How do you get one nanobody to grip a surface that mixes greasy side chains, exposed backbone and charged arginines? That is the problem posed by our target, a deazaflavin-dependent nitroreductase family protein from the Terrabacteria group. No affinity experiment stands behind what follows; structures and outcomes alike are predictions.

Here is the target: MAIYRATDGRLAGHELGLALCLLTTTGRKSGLSRTTPLIFMADDARLVLVASQGGLPTHPMWFLNLRANPDVRVQIRAQTRSMRARVADETERTQLWPRLTAHNPRWARYQSWTDRVIPVVICEPT

And here is our starting nanobody: QVQLVESGGGLVQAGGSLRLSCAASGFTFSRQIVAWFRRAPGKEREFVAAIQGVLGDTYYADSVKGRFTISRDHAKNTVSLQMNSLRPEDTAVYYCAAGLLDDSPGLRERLYDYWGQGTRVTVSA

In silico complex, binder last:
């Protein structure tokens, strides 16, 4: 956390061609803020996230949190924005998935490891 | 080319300490999840500890919590495992692994694309 925030994401926010954001969700039980670093794909003004959990059969906690409270904050480098998250429907997912796997091929590998249909999350500016 | 090299293994008496080190070339630990796994004689390789490269969050197997500490040194591009209060059941070959950034604690070895050769730790009674 401290390195990303201190550098506004410049040094730690870029990984070998893949940009990172800090997603802040509200804990669905605790009500406390939870921040998770994620690879994202930009789509015009939207951000697209993949709830991969590394191909495990269960959803990551940040996904469960934003389903309960879709108001999230996203930090990219020095800027933090309030956004509204939603789960892409089947049509949207089908259209986005080829772009997502071209952006980060690991997501295709993760999907192959689980029967869970890995959710795609679209964050829109508020 | 990504390379991981472990060092610091050896023979130690129960109750003693060792510090393992994993040096990386070909990438920086700032992006990867880095973990230690171990394989005891006749057993499958098991998770020991991990550090997530971006936020520095750490994760430990229950069997080592409070005794082992994983840490990283960005300047040297190394990850270390400080092992205190060692027990004979900690005897194993310890492997450093680095893998894909992802939103899990990294407990599954399938997440790791790069592995070191291992360093042997023997804890005598």

Numbering runs sequentially along each chain, without an antibody scheme. The starting design is our current lead, and each round builds on the lead of the moment.

When you put Leu100Tyr and Arg108Ser into the binder's CDR3, predicted affinity holds about level. Leu100 only grazes the target, whereas the larger tyrosine lies against target Glu15, Leu16, Leu18, Ile39 and Arg106. Meanwhile, serine gives up the arginine's contact with target Leu56. Perhaps gain and loss cancel. We keep the current lead.

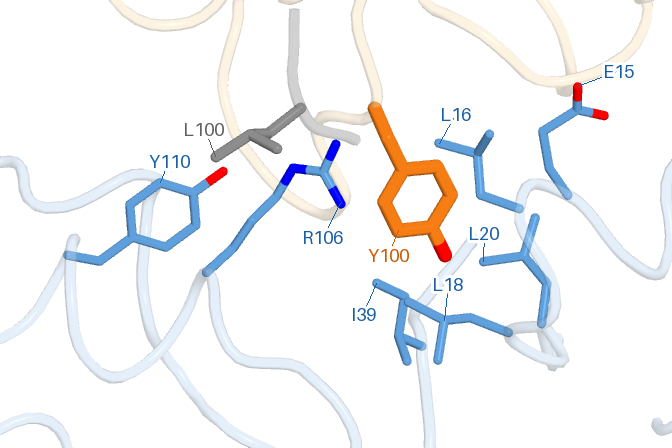
Leu100Tyr, with the old side chain gray, the new one orange, and target residues including Glu15, Ile39 and Arg106 blue. The close-ups each come from a single predicted structure, whose polar contacts are dashed; the description keeps to bonds found in a majority of the models.

Under Gln52Tyr, Val54Met and Asp103Trp, the interface is expected to become weaker. In the lead, CDR2's Val54 rests on target Pro37, which binder Gln52 just brushes, and CDR3's Asp103 hydrogen-bonds to the backbone of target Gln53. The variant cannot be placed reliably. All three replacements are larger, so crowding is plausible, but we cannot single one out.

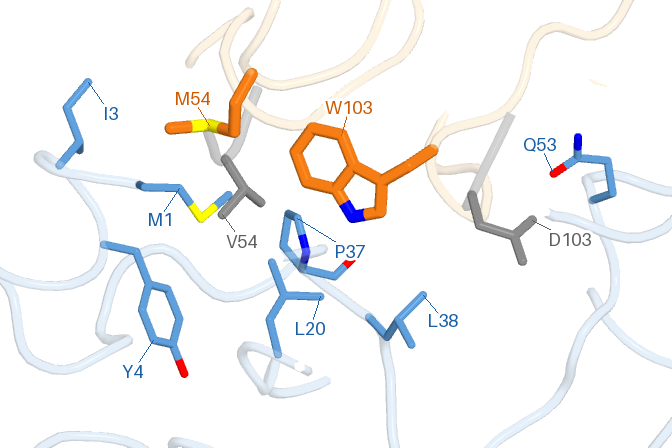
Asp103Trp and Val54Met, with target Pro37, Leu38 and Gln53.

Looking at Asp103Ile alone, the computed binding verdict is unfavorable. Besides its hydrogen bond, the aspartate sits against target Pro60 and Trp62. With isoleucine, no dependable binding geometry emerges. Its side chain cannot hydrogen-bond, and I would infer that a small polar group suits this spot better.

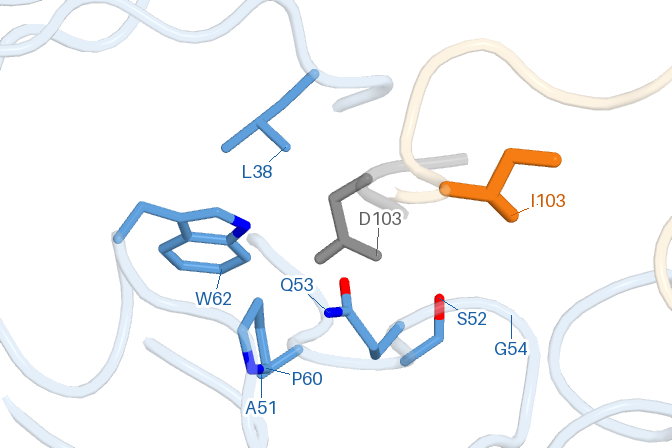
Asp103Ile, with target Gln53, Pro60 and Trp62.

The CDR3 pair Leu101Gln and Asp113Ser is worth a look, because it impairs predicted binding. Leu101 only skims target Tyr110, but Asp113 forms a salt bridge with target Arg109, which serine cannot supply. That loss is a reasonable suspect, although the variant's placement is uncertain and the substitutions come together.

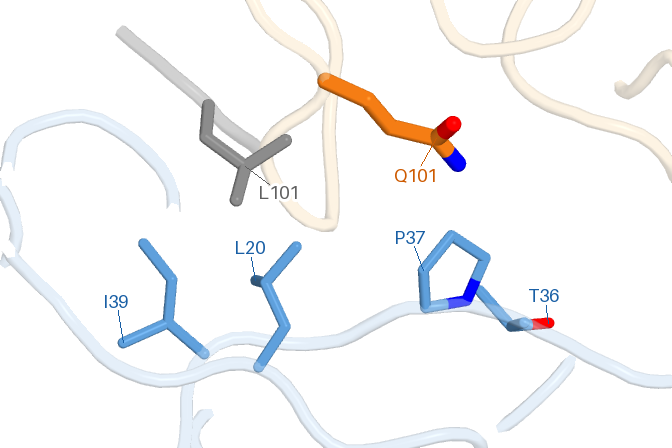
Leu101Gln, with target Leu20, Thr36, Pro37 and Ile39.

When you put Arg31Lys, Leu100Asn and Asp103Asn into the binder, predicted affinity falls. CDR1's Arg31 and CDR3's Leu100 have only glancing contacts beforehand, and the new arrangement is unresolved. Asparagine keeps aspartate's shape without its charge, so charge may matter at 103, though the accompanying substitutions could equally be responsible. The starting design remains our current lead.

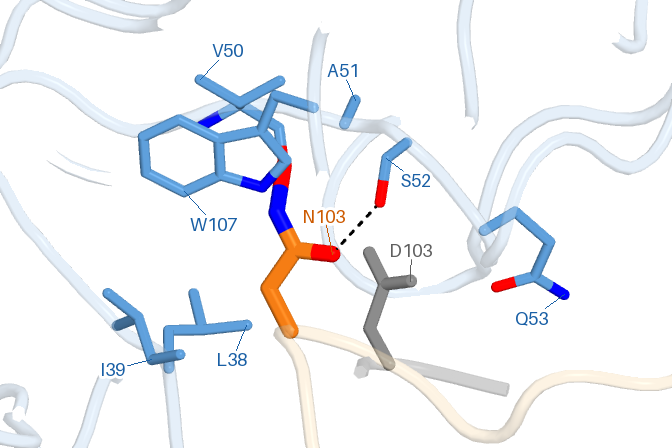
Asp103Asn, with target Leu38, Ser52 and Gln53.

Under Arg31Leu and Leu101Ile, the modelled interface becomes much stronger. Where Arg31 merely brushes target Leu16 and Leu18, leucine settles against target Thr7, Gly9 and Arg10. The nanobody shifts, and its Asp102 now meets target Leu38 and hydrogen-bonds to the backbone of target Ile39. A neutral side chain plausibly sits more comfortably beside the target's arginine. Position 101 still only grazes target Tyr110, but isoleucine's branching could reshape CDR3, so the credit belongs to the pair. Both go into the new lead.

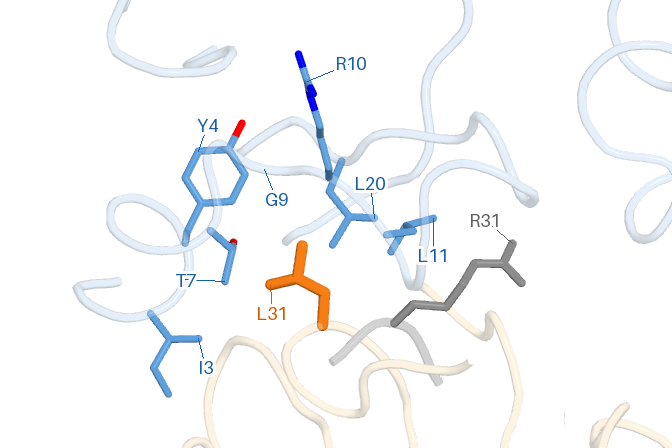
Arg31Leu, with target Thr7, Gly9 and Arg10.

Looking at Gln52Trp and Ser104Asn, the predicted verdict is strongly unfavorable. CDR2's Gln52 lightly touches target Pro37, and CDR3's Ser104 skims target Gln53 and Gly54. With both enlarged, no trustworthy complex emerges. Light contact may not mean there is room to grow.

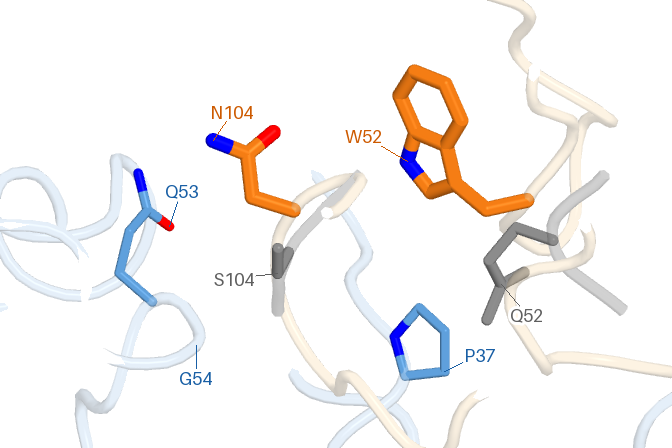
Ser104Asn and Gln52Trp, with target Pro37, Gln53 and Gly54.

Leu31Ile with Arg108Ser deserves a look, because it weakens computed binding. The nanobody moves, and residue 31 trades target Thr7, Gly9 and Arg10 for Leu11, Ala12 and Leu20. Serine loses the arginine's contact with target Leu56 and its hydrogen bond to the Gly54 backbone. Binder Asp102 and Asp103 each lose a bond to target backbone too. Either altered branching or shorter reach could be responsible.

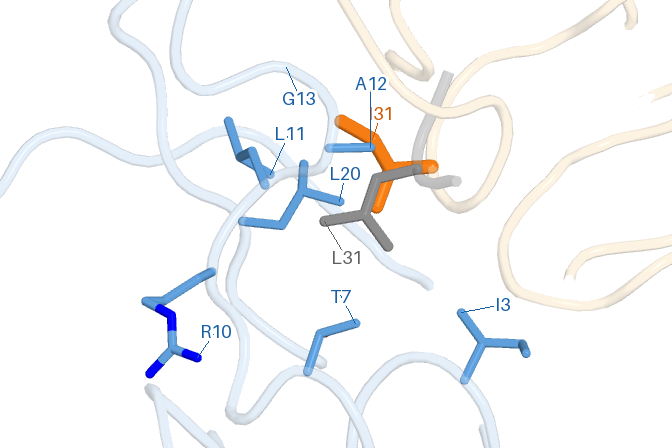
Leu31Ile, with target Thr7, Arg10, Leu11, Ala12 and Leu20.

When you put Ile33Thr into CDR1, expected affinity stays about the same. Neither side chain keeps any hold on the target. Elsewhere, binder Leu100 exchanges target Arg106 for Leu18, Leu20 and Ile39, while binder Asp102 and Asp103 each shed a contact. The current lead stands.

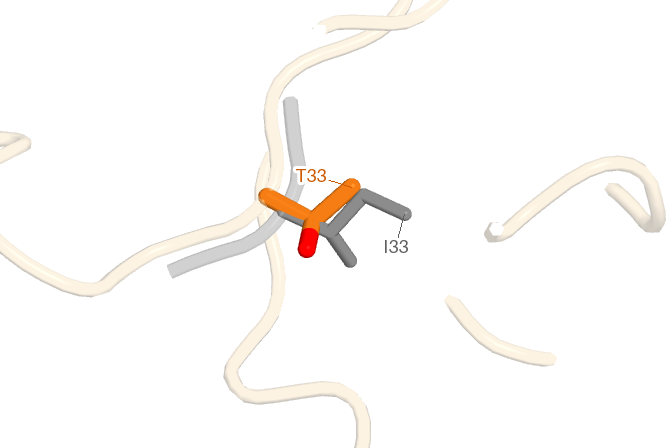
Ile33Thr, with no target residue near enough to draw.

Under Leu111Met in CDR3, the interface is predicted to weaken. Both side chains lie against target Gly54, Tyr110 and Trp113. Binder Arg108 loses its hydrogen bond to target Gly54, but other contacts appear, so there is no clear explanation. Perhaps flexible methionine fits this aromatic patch less snugly.

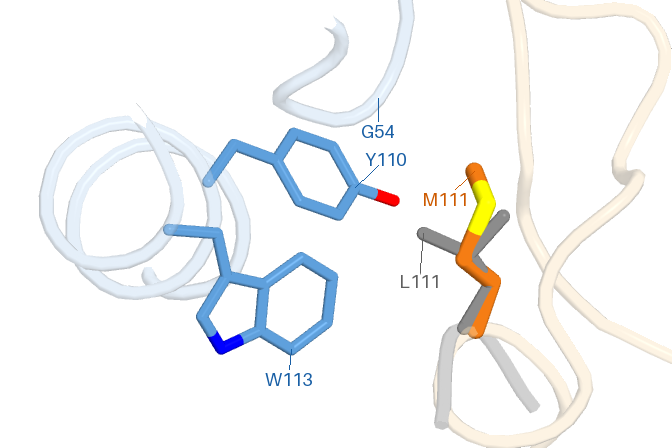
Leu111Met, with target Gly54, Tyr110 and Trp113.

Looking at Val54Ala and Ser104Gly, the computed verdict is sharply unfavorable. In the current lead, Val54 rests on target Tyr4 and Pro37, while Ser104 makes only light contact. The variant finds no convincing position. Alanine removes hydrophobic surface and glycine may loosen CDR3; either could hurt.

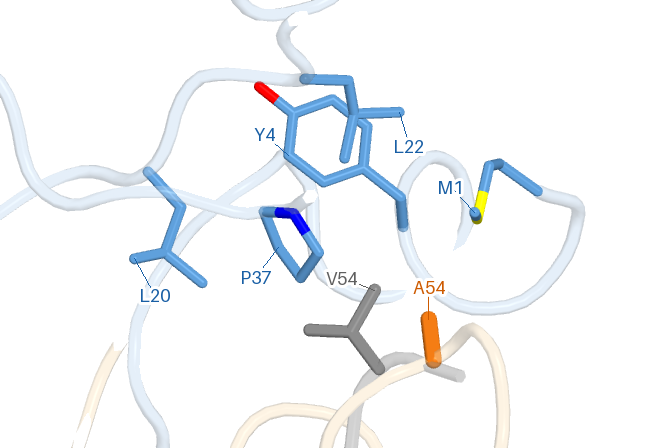
Val54Ala, with target Met1, Tyr4 and Pro37.

Phe27Tyr with Ser104Gly is worth examining, because it badly impairs predicted binding. CDR1's Phe27 sits on target Ala12, which tyrosine scarcely reaches. Glycine only brushes target Gln53, and binder Asp102 lets go of target Leu38 and Ile39. Ser104Gly now features in two large losses, which casts suspicion on it without isolating it.

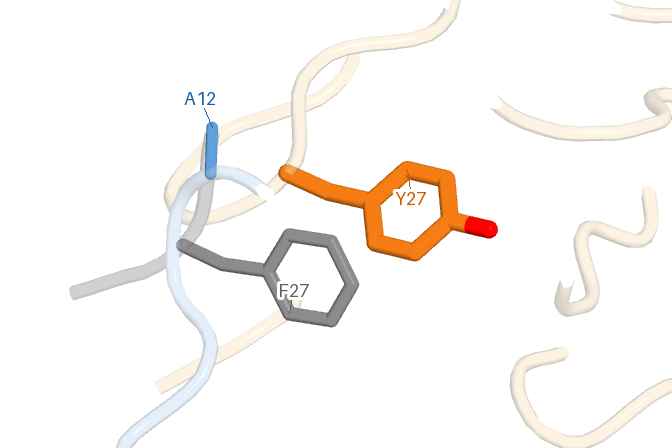
Phe27Tyr, with target Ala12.

When you put Asp57Arg and Asp113Glu into the binder, modelled affinity hardly moves. CDR2's position 57, previously unengaged, gains a hydrogen bond to the backbone of target Thr35, while binder Asp102 loses its own to target Ile39. Glutamate preserves the aspartate's salt bridges with target Arg106 and Arg109, suggesting that charge matters more than length here. Neither substitution is carried forward.

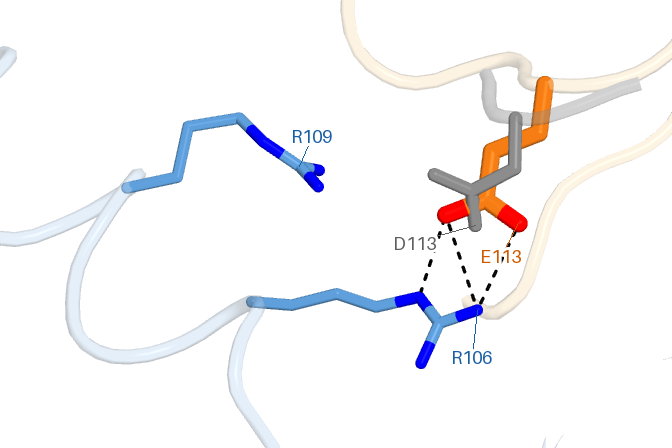
Asp113Glu, with target Arg106 and Arg109.

Under Arg110Val in CDR3, the interface is expected to become far weaker. Both residues touch target Trp113, and the contacts don't account for so large a drop. Arginine can lay its flat, charged end over an aromatic ring, so valine may be a poor stand-in even while touching the same partner.

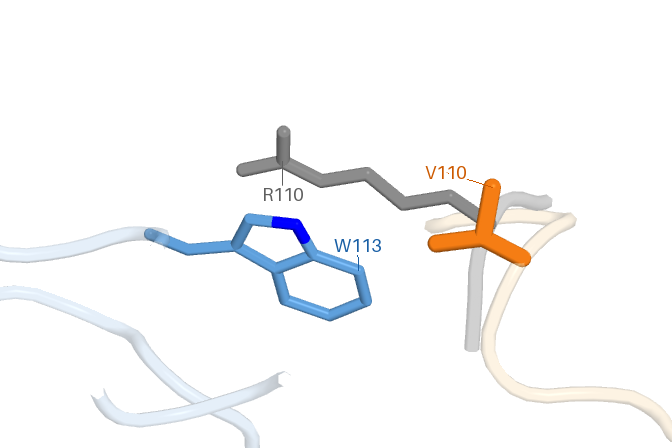
Arg110Val, with target Trp113.

Looking at Gln32Tyr, Ile33Thr and Glu109Ala, the predicted verdict is favorable. CDR1's Gln32 only skims target Leu11 and Ala12, whereas tyrosine rests against Leu11, a natural partner for its ring. Binder positions 33 and 109 have no lasting contact before or after. Binder Ser30 and Leu31 gain target Ile3, and binder Leu100 gains target Ile39, although Asp103 loses some contact with target Ser52. Ile33Thr alone is about neutral, which points toward the other two substitutions or the combination. All three enter the current lead.

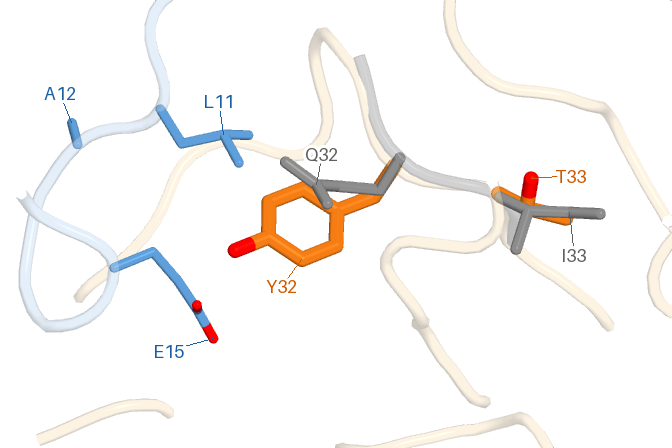
Gln32Tyr and Ile33Thr, with target Leu11, Ala12 and Glu15.

Arg110Tyr merits a look, because it greatly weakens computed binding. The binder's new tyrosine keeps the contact with target Trp113, adds the target's own Tyr110, and hydrogen-bonds to the backbone of target Gly54. Contacts elsewhere come and go without explaining the result. Both replacements at this position remove a positive charge, so I suspect that charge matters.

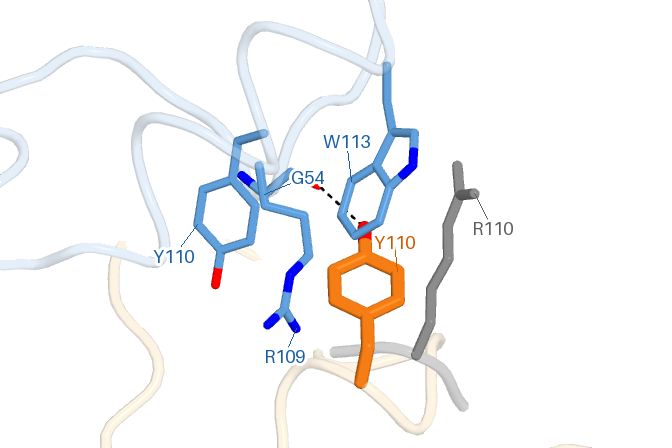
Arg110Tyr, with target Gly54, Arg109, Tyr110 and Trp113.

When you put Asp102Pro into CDR3, predicted affinity rises. Aspartate touches target Leu38 and Ile39 and hydrogen-bonds to the latter's backbone. Proline gives up that bond but nestles against target Leu20, Pro37, Leu38 and Ile39. Its nonpolar ring probably suits this greasy patch better than a charge, and may stiffen the loop. The gain comes even though binder Asp103 loses its bonds to the backbone of target Ser52 and Gln53. We keep the proline.

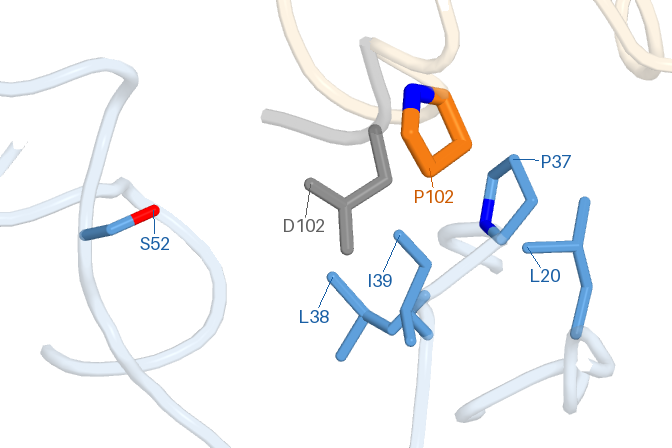
Asp102Pro, with target Leu20, Pro37, Leu38 and Ile39.

That gives us the best design overall, carrying Arg31Leu, Gln32Tyr, Ile33Thr, Leu101Ile, Asp102Pro and Glu109Ala. It is predicted to bind far better than the start, with a confidently modelled interface.

Here is its sequence: QVQLVESGGGLVQAGGSLRLSCAASGFTFSLYTVAWFRRAPGKEREFVAAIQGVLGDTYYADSVKGRFTISRDHAKNTVSLQMNSLRPEDTAVYYCAAGLIPDSPGLRARLYDYWGQGTRVTVSA

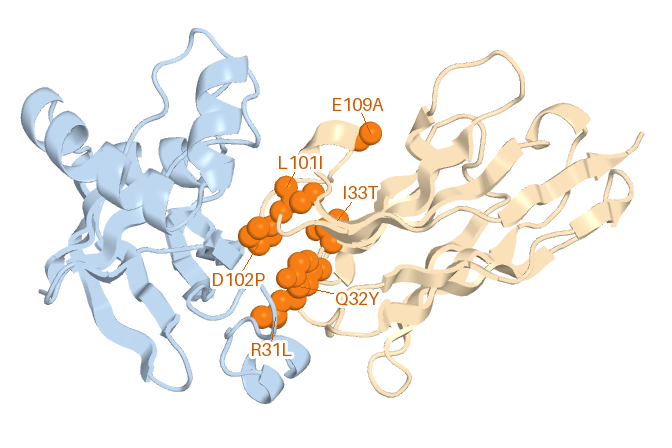
The whole final complex, with the target pale blue, the binder pale orange, and side chains that differ from the start as orange spheres.

So what does this target want from a binder? The predictions favor nonpolar contact across the middle of the site: binder Leu31 on the target's Gly9 to Leu11 loop, binder Tyr32 and Leu100 on target Leu11, and binder Pro102 on the strand residues Leu20 and Pro37 to Ile39. CDR2's Val54 and Leu55 add to the cover on target Pro37.

Around that, they favor a CDR3 with leucine at 111 against target Tyr110, arginine at 110 against target Trp113, arginine at 108 reaching target Gly54 and Leu56, and an acidic residue at 113 facing target Arg106 and Arg109.

They disfavor valine or tyrosine at binder position 110, methionine at 111, and isoleucine in place of Asp103. Less certainly, because those substitutions come in combinations, they also argue against replacing Ser104, enlarging Gln52 or resizing Val54.